The target is a DUF192 domain-containing protein from a Candidatus Pacearchaeota archaeon. The site lies mostly on its β-strands, where hydrophobic side chains sit among polar and charged ones, and extends to nearby loops and a helix. The binder was a nanobody, mutated by a script in successive rounds, each starting from the best design so far, called the parent sequence. Every structure and binding outcome described here was computed, not measured.

Target sequence: MVVDFSFKLKNKIITLKVKKLTTIMQQSSGLMFKKKSPSLLFIQKKPVRHSIHSFFCKPFIAIWLLNDKIIDIKLINSNQASIKPKEKFNKLLEIPNNTKEFKEILKFVDDTANI

Starting nanobody: QVQLVESGGGSVQAGGSLRLSCAASGYSISNYFMAWFRQAPGKGDERVAVIDNGDGATNYADSVKGRFTISQDNAKNTVYLQMNSLKPEDTALYYCASSRYLGLSSSFENWGQGTQVTVSS

Co-folded model of the target and the binder:
């Protein structure tokens, strides 16, 4: 099911269409083997710090959120293993490179890469 | 005790303008997200505009971008929707809603009763 999801990033409200994934089976099907995909929103009942991988995935942006506040944002290239956020999260947003929002959000990834 | 009351709806010819008001009572809107939704016949609800009353950030649906403007007057505990260049497809029941959180649209907690906007060609 595709729904609207909004969040604050650098004093801007960003809204995009997402496919909501709340079951284990839906979460395991992510972006693997997909040439085109809507943005995916994974929802966890409790904060976790699970790793993700990008094997068999096209590039995507990962945004980890805790209670709708961004805790980490990364550009994930294909074939990376064991990618973890800085902190625990209860939502993970995956924005595939085929979406119109990918380029817009990518410039914020460069800002968050600075230490 | 928390209430949102919309006003300013009515009938207008295509190309015209209307301004909707949403007055809140029972709480201060200054740290809430406020949104306008619309429900047209044969369509589901559409969020047309949202504002963070804390810092003034806004977001608009593509269907109204450049034509509608959401704004706030925190002293009057009110948000507005200025609707310009109205089209027949803007005909809908317009609702105001508030929430402490963004995220999914289903997380909006407080809703007004709605005000009808009718745009004739």
């Amino acid at each position: 099911m595709v729904v609207d999801f909004s969040f604050k990033l650098k004093n801007k409200i960003i809204t995009l269409k997402v496919k909501k994934l709340t079951t284990i089976m839906q979460q395991s099907s992510g972006l693997m083997f997909k040439k085109k995909s809507p943005s995916l929103l994974f929802i966890q009942k409790k904060p976790v710090r699970h790793s993700i991988h990008s094997f068999f995935c096209k590039p995507f942006i990962a945004i980890w959120l805790l209670n709708d506040k961004i805790i980490d944002i990364k550009l994930i290239n294909s074939n990376q293993a064991s990618i973890k956020p800085k902190e625990k999260f209860n939502k993970l947003l995956e924005i595939p490179n085929n979406t119109k929002e990918f380029k817009e959000i990518l410039k914020f990834v460069d800002d968050t890469a600075n230490i | 005790q928390v209430q949102l009351v919309e006003s300013g709806g009515g009938s207008v010819q295509a190309g015209g303008s209307l301004r909707l008001s949403c007055a809140a009572s029972g709480y201060s809107i200054s740290n809430y997200f406020m949104a306008w939704f619309r429900q047209a016949p044969g369509k589901g609800d559409e969020r047309v505009a949202v504002i963070d009353n804390g810092d003034g950030a806004t977001n608009y649906a593509d269907s109204v971008k450049g034509r509608f403007t959401i704004s706030q007057d925190n002293a009057k505990n009110t948000v507005y929707l200025q609707m310009n260049s109205l089209k027949p497809e803007d005909t809908a029941l317009y609702y105001c809603a508030s929430s402490r959180y963004l995220g999914l649209s289903s997380s909006f907690e407080n809703w007004g009763q709605g005000t009808q906007v009718t745009v004739s060609s």

Residues are numbered sequentially along each chain, not by an antibody scheme. In the starting model, the nanobody's F33, V50, A57, N59 and L102 gathered around target I13, while D52 and D55 in its CDR2 loop formed salt bridges with target K8. In CDR3, G103 made a backbone-to-backbone hydrogen bond with target S6, and L104 rested on target F5. From the framework, R47 hydrogen-bonded to target S6 and T15, and D62 paired with target K100.

## Round 1: I51Y, N59S and Y101Q

The CDR2 mutations I51Y and N59S, together with Y101Q in CDR3, improved predicted binding. The smaller serine at 59 still lay against target I13 and hydrogen-bonded to target T15, although it gave up the asparagine's bond to the I13 backbone. Positions 51 and 101 stayed at the fringe, with Y51 grazing target I13 and Q101 grazing target N67 and D68.

Elsewhere, binder R47 traded its bond to target T15 for packing and a backbone hydrogen bond with target D4, and binder F33 left target K8. The gain may reflect this resettling, but no single mutation can be credited. All three entered the parent sequence.

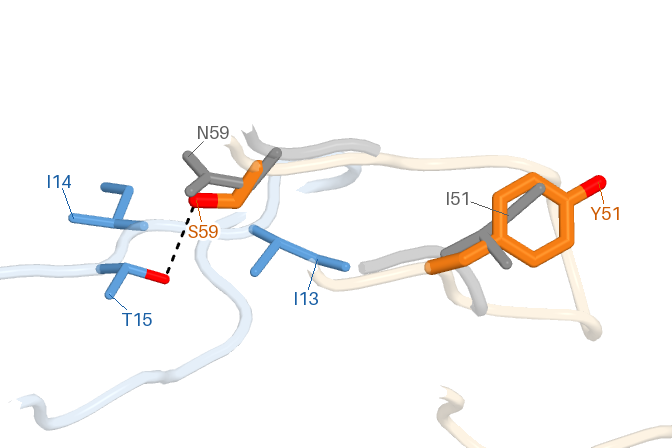
N59S and I51Y near target I13, I14 and T15, with old side chains in gray, new ones in orange and target residues in blue. Each close-up shows one of several predicted models, with close polar atoms joined by dashes; a bond that most other predictions lack is treated as absent in the text.

## Round 2: V50L and T58D

With V50L and T58D in CDR2, predicted affinity was much lower. Leucine met target I13 as valine had, and position 58 still only brushed it. Farther away, binder R47 went back from target D4 to T15, and binder L104 lost its contact with target K20. A differently shaped side chain at 50 or the new charge at 58 may have shifted the nanobody. Neither was kept.

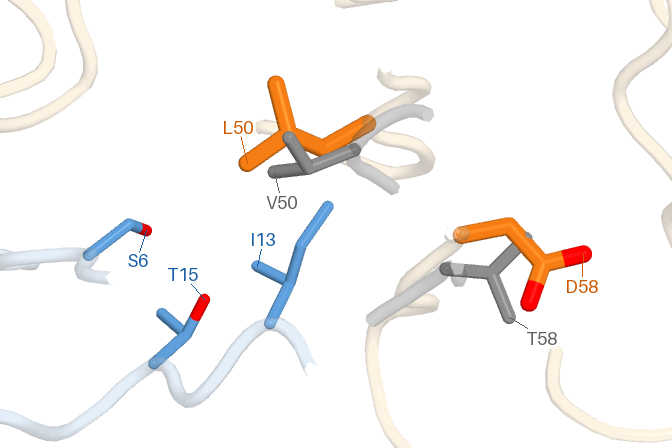
V50L and T58D with target S6, I13 and T15.

## Round 3: S59I

On its own, S59I in CDR2 was computed to be highly unfavorable. Serine had fitted against target I13 while hydrogen-bonding to target T15, whereas the variant yielded no reliable model of the complex. Isoleucine is bulkier and has no polar side-chain group, which probably suits this partly polar spot poorly. Serine stayed.

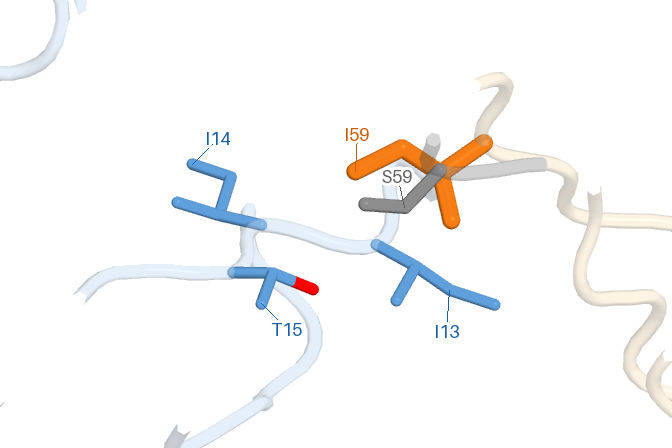
S59I beside target I13, I14 and T15.

## Round 4: T58W, S59L and L104Y

Combining T58W and S59L in CDR2 with L104Y in CDR3 left the design far behind in the prediction, and it was dropped. In the parent sequence, T58 skimmed target I13, S59 touched target I13 and T15, and L104 nestled against target F5, K20 and L41. The variant could not be placed with confidence. Every replacement was larger, so crowding is plausible, though its source cannot be singled out.

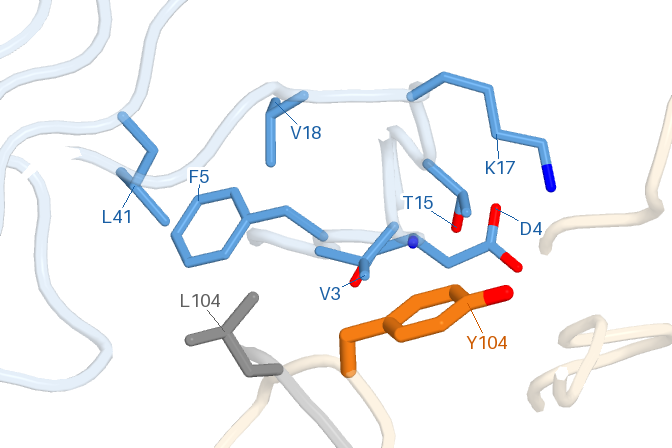
L104Y laid onto the parent's pose, with target residues including V3, F5 and L41.

## Round 5: V50T, D52K and L102I

V50T and D52K in CDR2, plus L102I in CDR3, sharply reduced predicted binding. No trustworthy pose emerged, leaving the old contacts as the only clues. D52K put a positive charge where an aspartate had paired with target K8, and V50T made a contact with target I13 more polar. L102I reshaped a side chain that had spanned target S6, F7, K8 and I13. Any of these could have hurt, and all were discarded.

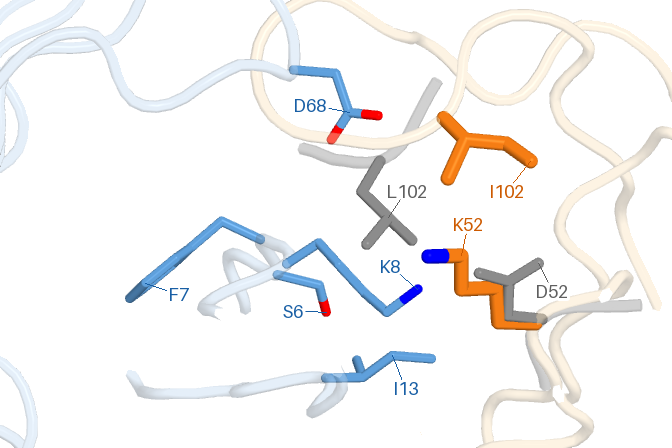
L102I and D52K overlaid on the parent's pose, near target S6, F7, K8, I13 and D68.

## Round 6: S107T

The CDR3 mutation S107T came out ahead in the prediction. Serine had made no lasting contact with the target, while threonine, which adds a methyl group, just reached target D68. So faint a contact does little to explain the gain, though the branched side chain may have steadied the loop. T107 joined the parent sequence.

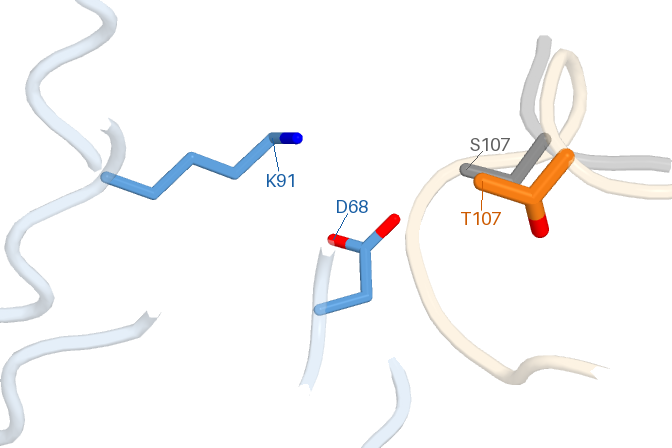
S107T with target D68 and K91.

## Round 7: S59L

S59L, now tested alone, was predicted to be very harmful and was not kept. Replacing the CDR2 serine that contacted target I13 and T15 again left no dependable pose. This mutation could therefore have been enough to explain round 4. Leucine and isoleucine branch differently yet fared alike, suggesting that their shared bulk and nonpolar character were the trouble.

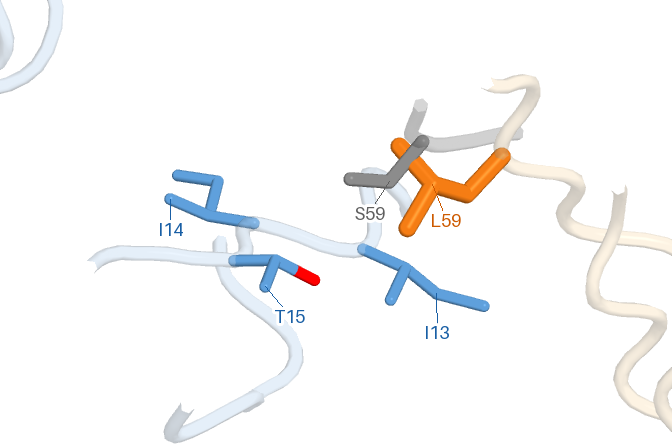
S59L next to target I13, I14 and T15.

## Round 8: V50T, Y51G and S59T

Predicted affinity fell steeply with V50T, Y51G and S59T, all in CDR2. Binder V50 and S59 had pressed against target I13, with Y51 at its edge, and the variant had no well-defined position on the target. A hydroxyl at 50 may be a poor partner for isoleucine, and glycine at 51 may have loosened the backbone. Neither effect can be separated from that of S59T. The parent sequence stood.

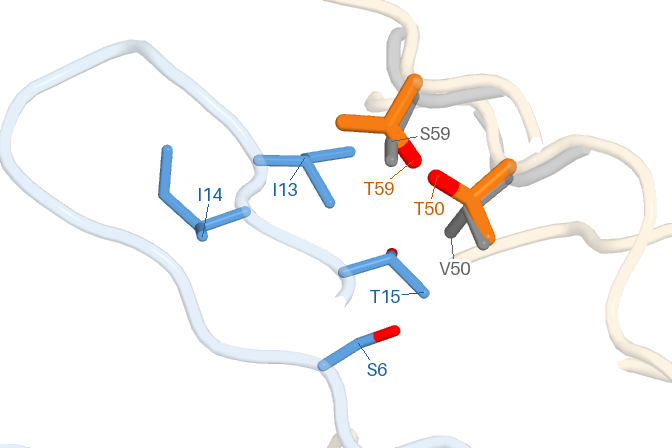
S59T and V50T placed on the parent's pose, with target S6, I13, I14 and T15.

## Round 9: E109Q

E109Q in CDR3 greatly reduced predicted binding. Neither glutamate nor glutamine held a consistent contact with the target, so the contacts do not explain this result. The negative charge might support the loop's shape or favor this lysine-rich target from a distance. E109 was retained.

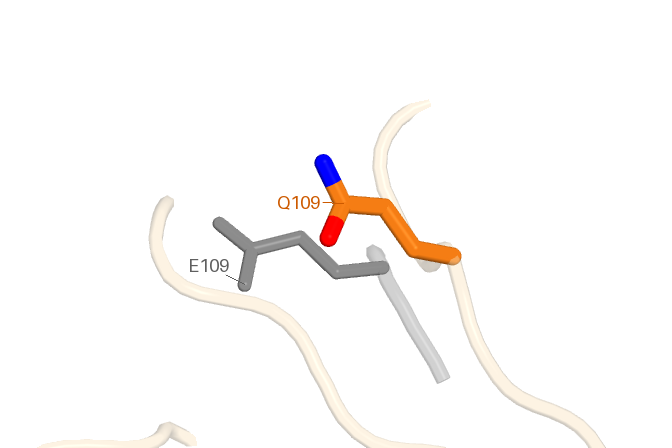
E109Q, with no target residue close enough to be drawn.

## Round 10: S105K and T107D

The CDR3 pair S105K and T107D was computed to be favorable. Where threonine had merely grazed target D68, aspartate formed a salt bridge with target K91. Position 105 went from no regular contact to a light touch on target D4. Each new charge thus lay near an opposite one. The salt bridge looks the likelier contributor, but the mutations were not tested separately. Both passed into the parent sequence.

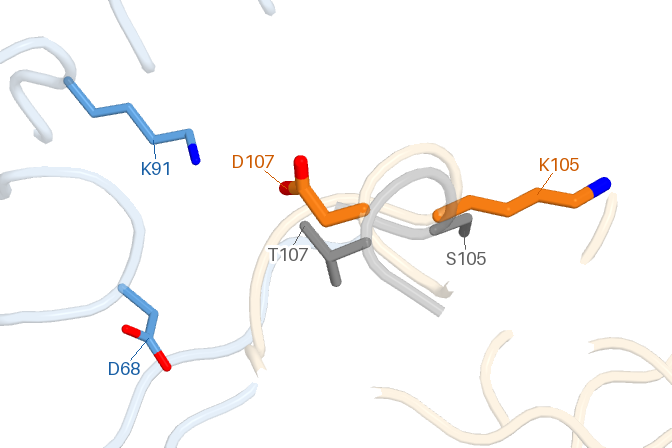
T107D and S105K, shown with target D68 and K91.

## Round 11: L102V

Shortening a CDR3 side chain with L102V gave much lower predicted affinity. Leucine had lain across target S6, F7, K8 and I13, and its backbone had hydrogen-bonded to target D68. With valine, no convincing complex was found. Since both residues are hydrophobic, leucine's reach and shape probably mattered, and it stayed.

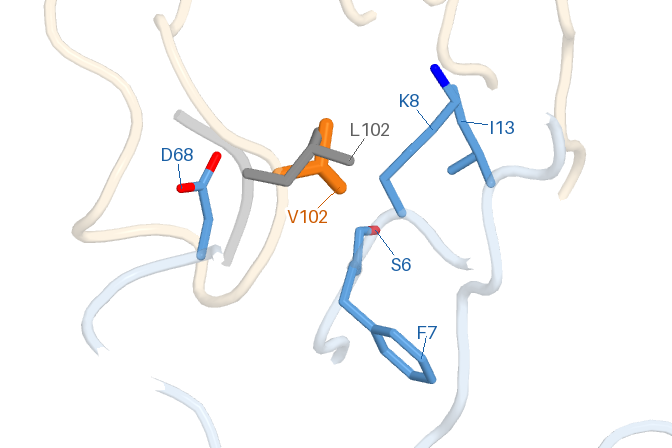
L102V laid onto the parent's pose among target S6, F7, K8, I13 and D68.

## Round 12: D55R and G103D

D55R in CDR2 and G103D in CDR3 were together predicted to be severely harmful. The variant's pose was too uncertain to read. Arginine reversed a charge that had paired with target K8, and aspartate added a side chain where glycine's backbone had bonded to that of target S6. Repulsion, crowding or both could account for the loss, and neither mutation was carried forward.

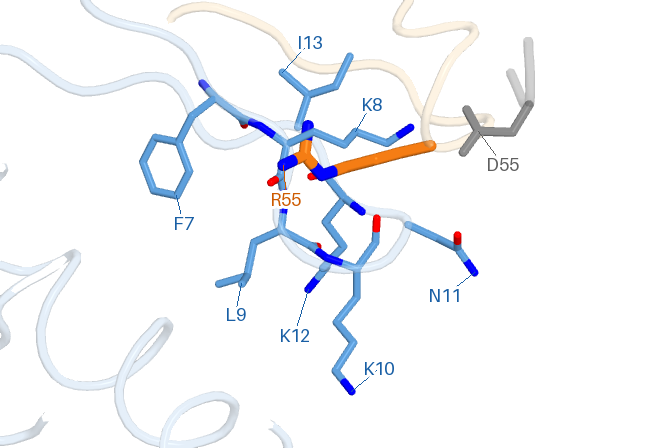
D55R overlaid on the parent's pose, beside the target stretch from F7 to I13.

## Round 13: V50I, S59T and Q101E

Predicted binding was essentially unchanged by V50I and S59T in CDR2 with Q101E in CDR3. Binder I50 and T59 both kept contact with target I13, but T59 lacked serine's hydrogen bond to target T15. E101 lay against target D68 as glutamine had, now bringing like charges together, and binder L102 slipped off target K8 and I13.

The contacts do not show what offset these apparent costs. Still, threonine at 59 was tolerable in this company, and its hydrogen bond to the target was dispensable here. The parent sequence remained as it was.

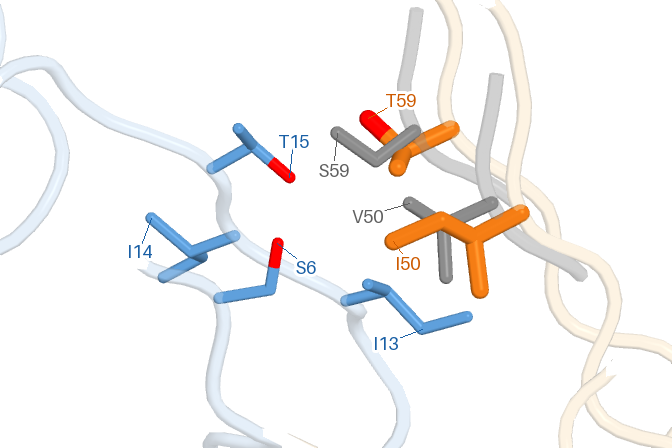
S59T and V50I near target S6, I13, I14 and T15.

## Round 14: Y51M

Y51M in CDR2 was predicted to be harmless but brought no clear gain. Methionine skimmed target I13 just as tyrosine had, and binder F33 picked up a contact with that same target residue. Position 51 apparently did not need an aromatic ring. The parent sequence kept its tyrosine.

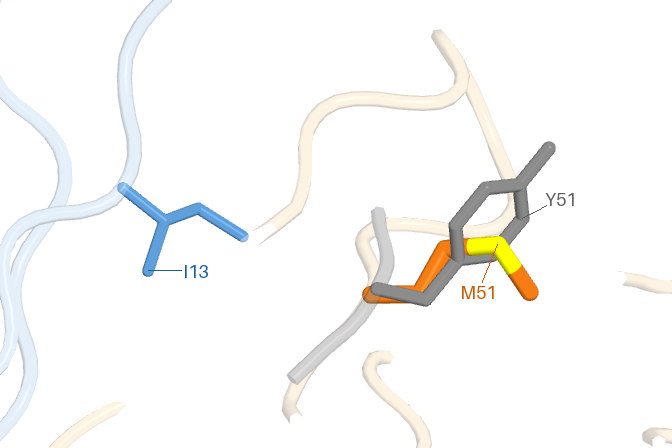
Y51M beside target I13.

## Round 15: A57M, T58R and G103L

A variant carrying A57M and T58R in CDR2 and G103L in CDR3 came out far behind in the prediction and was set aside. Binder A57 had sat against target I13, T58 had brushed it, and G103 had bonded to the backbone of target S6. No reliable arrangement was found with the larger residues. Alanine and glycine both allow a close approach, which added bulk may have blocked.

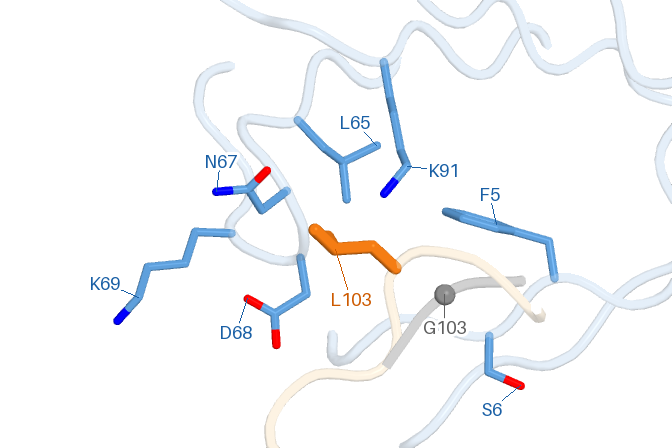
G103L placed on the parent's pose, with target residues including F5, S6, D68 and K91.

## Round 16: Y51L and L104M

Y51L in CDR2 with L104M in CDR3 was computed to be strongly unfavorable. Position 51 stayed marginal, while methionine at 104 kept leucine's contacts with target F5 and L41 and also reached target V3, K20 and I43. Binder F33 gained contact with target K8, but binder R47 lost a hydrogen bond to the backbone of target D4, and binder V50 came away from target I13. Fuller packing in one patch may have disturbed the fit elsewhere. Both mutations were dropped.

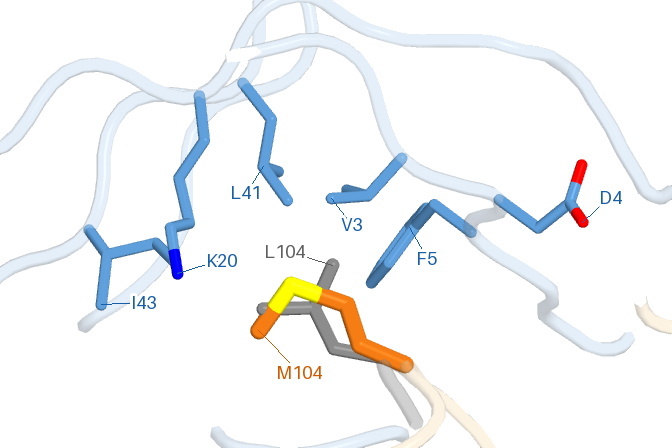
L104M among target V3, D4, F5, K20, L41 and I43.

## Round 17: D52Y and G103F

Introducing D52Y in CDR2 and G103F in CDR3 lowered predicted affinity by a wide margin. Tyrosine removed a charge that had paired with target K8, and phenylalanine put a large ring beside the backbone contact with target S6. The prediction settled on no clear pose, as with the other variants that replaced G103, although each of those also carried other mutations. The parent sequence was retained.

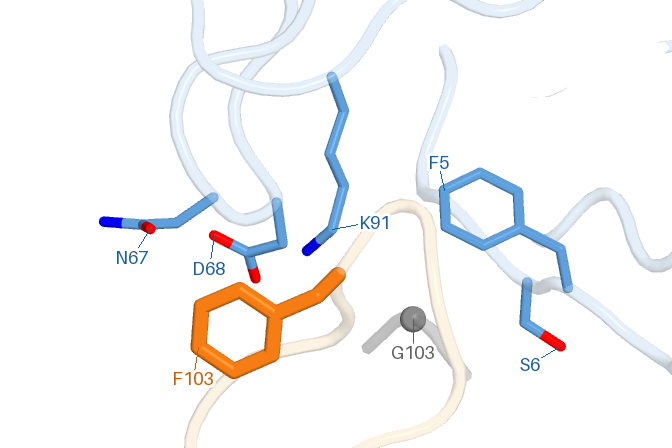
G103F laid onto the parent's pose, near target F5, S6, N67, D68 and K91.

## Round 18: S59R and L104I

S59R in CDR2 and L104I in CDR3 reduced predicted binding heavily and were not adopted. The complex could no longer be modelled with confidence. Arginine may have been too long for serine's place by target I13 and T15, and isoleucine may have fitted target F5 and L41 less well than leucine. Their separate effects are unknown.

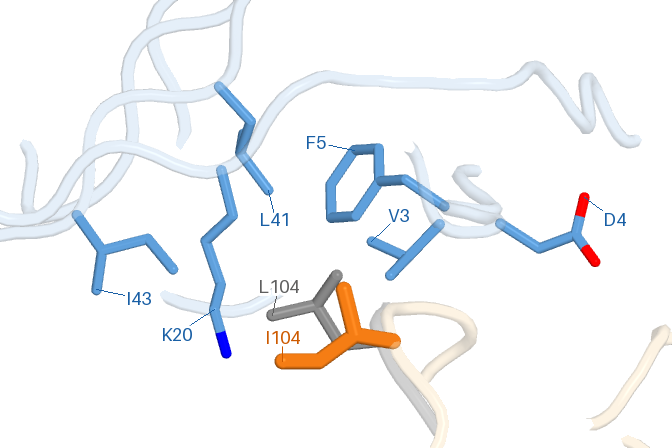
L104I overlaid on the parent's pose, with target V3, D4, F5, K20, L41 and I43.

## The final design

The best design overall came from round 10 and was far ahead of the start in predicted binding, with a confidently modelled interface. It carried I51Y, N59S, Y101Q, S105K and S107D, the last reached by way of threonine.

Final nanobody: QVQLVESGGGSVQAGGSLRLSCAASGYSISNYFMAWFRQAPGKGDERVAVYDNGDGATSYADSVKGRFTISQDNAKNTVYLQMNSLKPEDTALYYCASSRQLGLKSDFENWGQGTQVTVSS

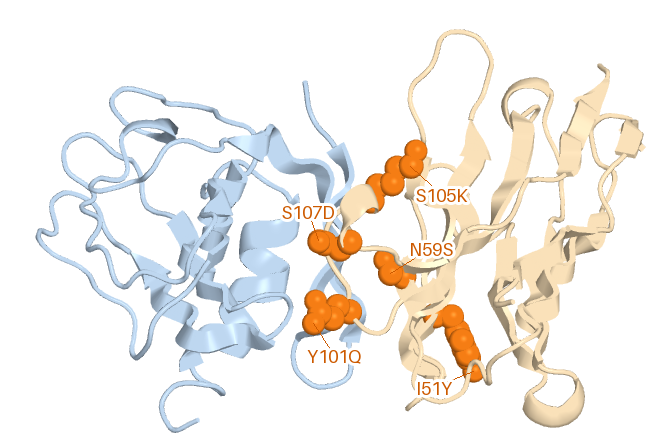
The final complex, with the target in pale blue, the binder in pale orange and side chains that differ from the start as orange spheres.

## What this target wants from a binder

The predictions favor a snug hydrophobic fit around target I13, supplied by binder V50, A57 and L102. Isoleucine at 50 was tolerated in one combination, whereas shortening L102 to valine was very costly by itself. Binder position 59 appears to need a small polar residue such as serine, and isoleucine and leucine are best avoided there. Leucine remained the choice at 104, against target F5 and L41, although its alternatives were only tried alongside other mutations.

Around that core, the favored design sets acidic side chains against target lysines: D52 and D55 with target K8, D62 with target K100, and D107 with target K91. It also keeps binder R47 bonded to target D4 and S6, and glycine at 103, where the two backbones meet. Binder position 51 is more forgiving, accepting tyrosine or methionine.

The combined mutations suggest avoiding added side chains at 103 and the loss of negative charge near target K8. Finally, the predictions favor keeping binder E109, even though it made no steady contact with the target.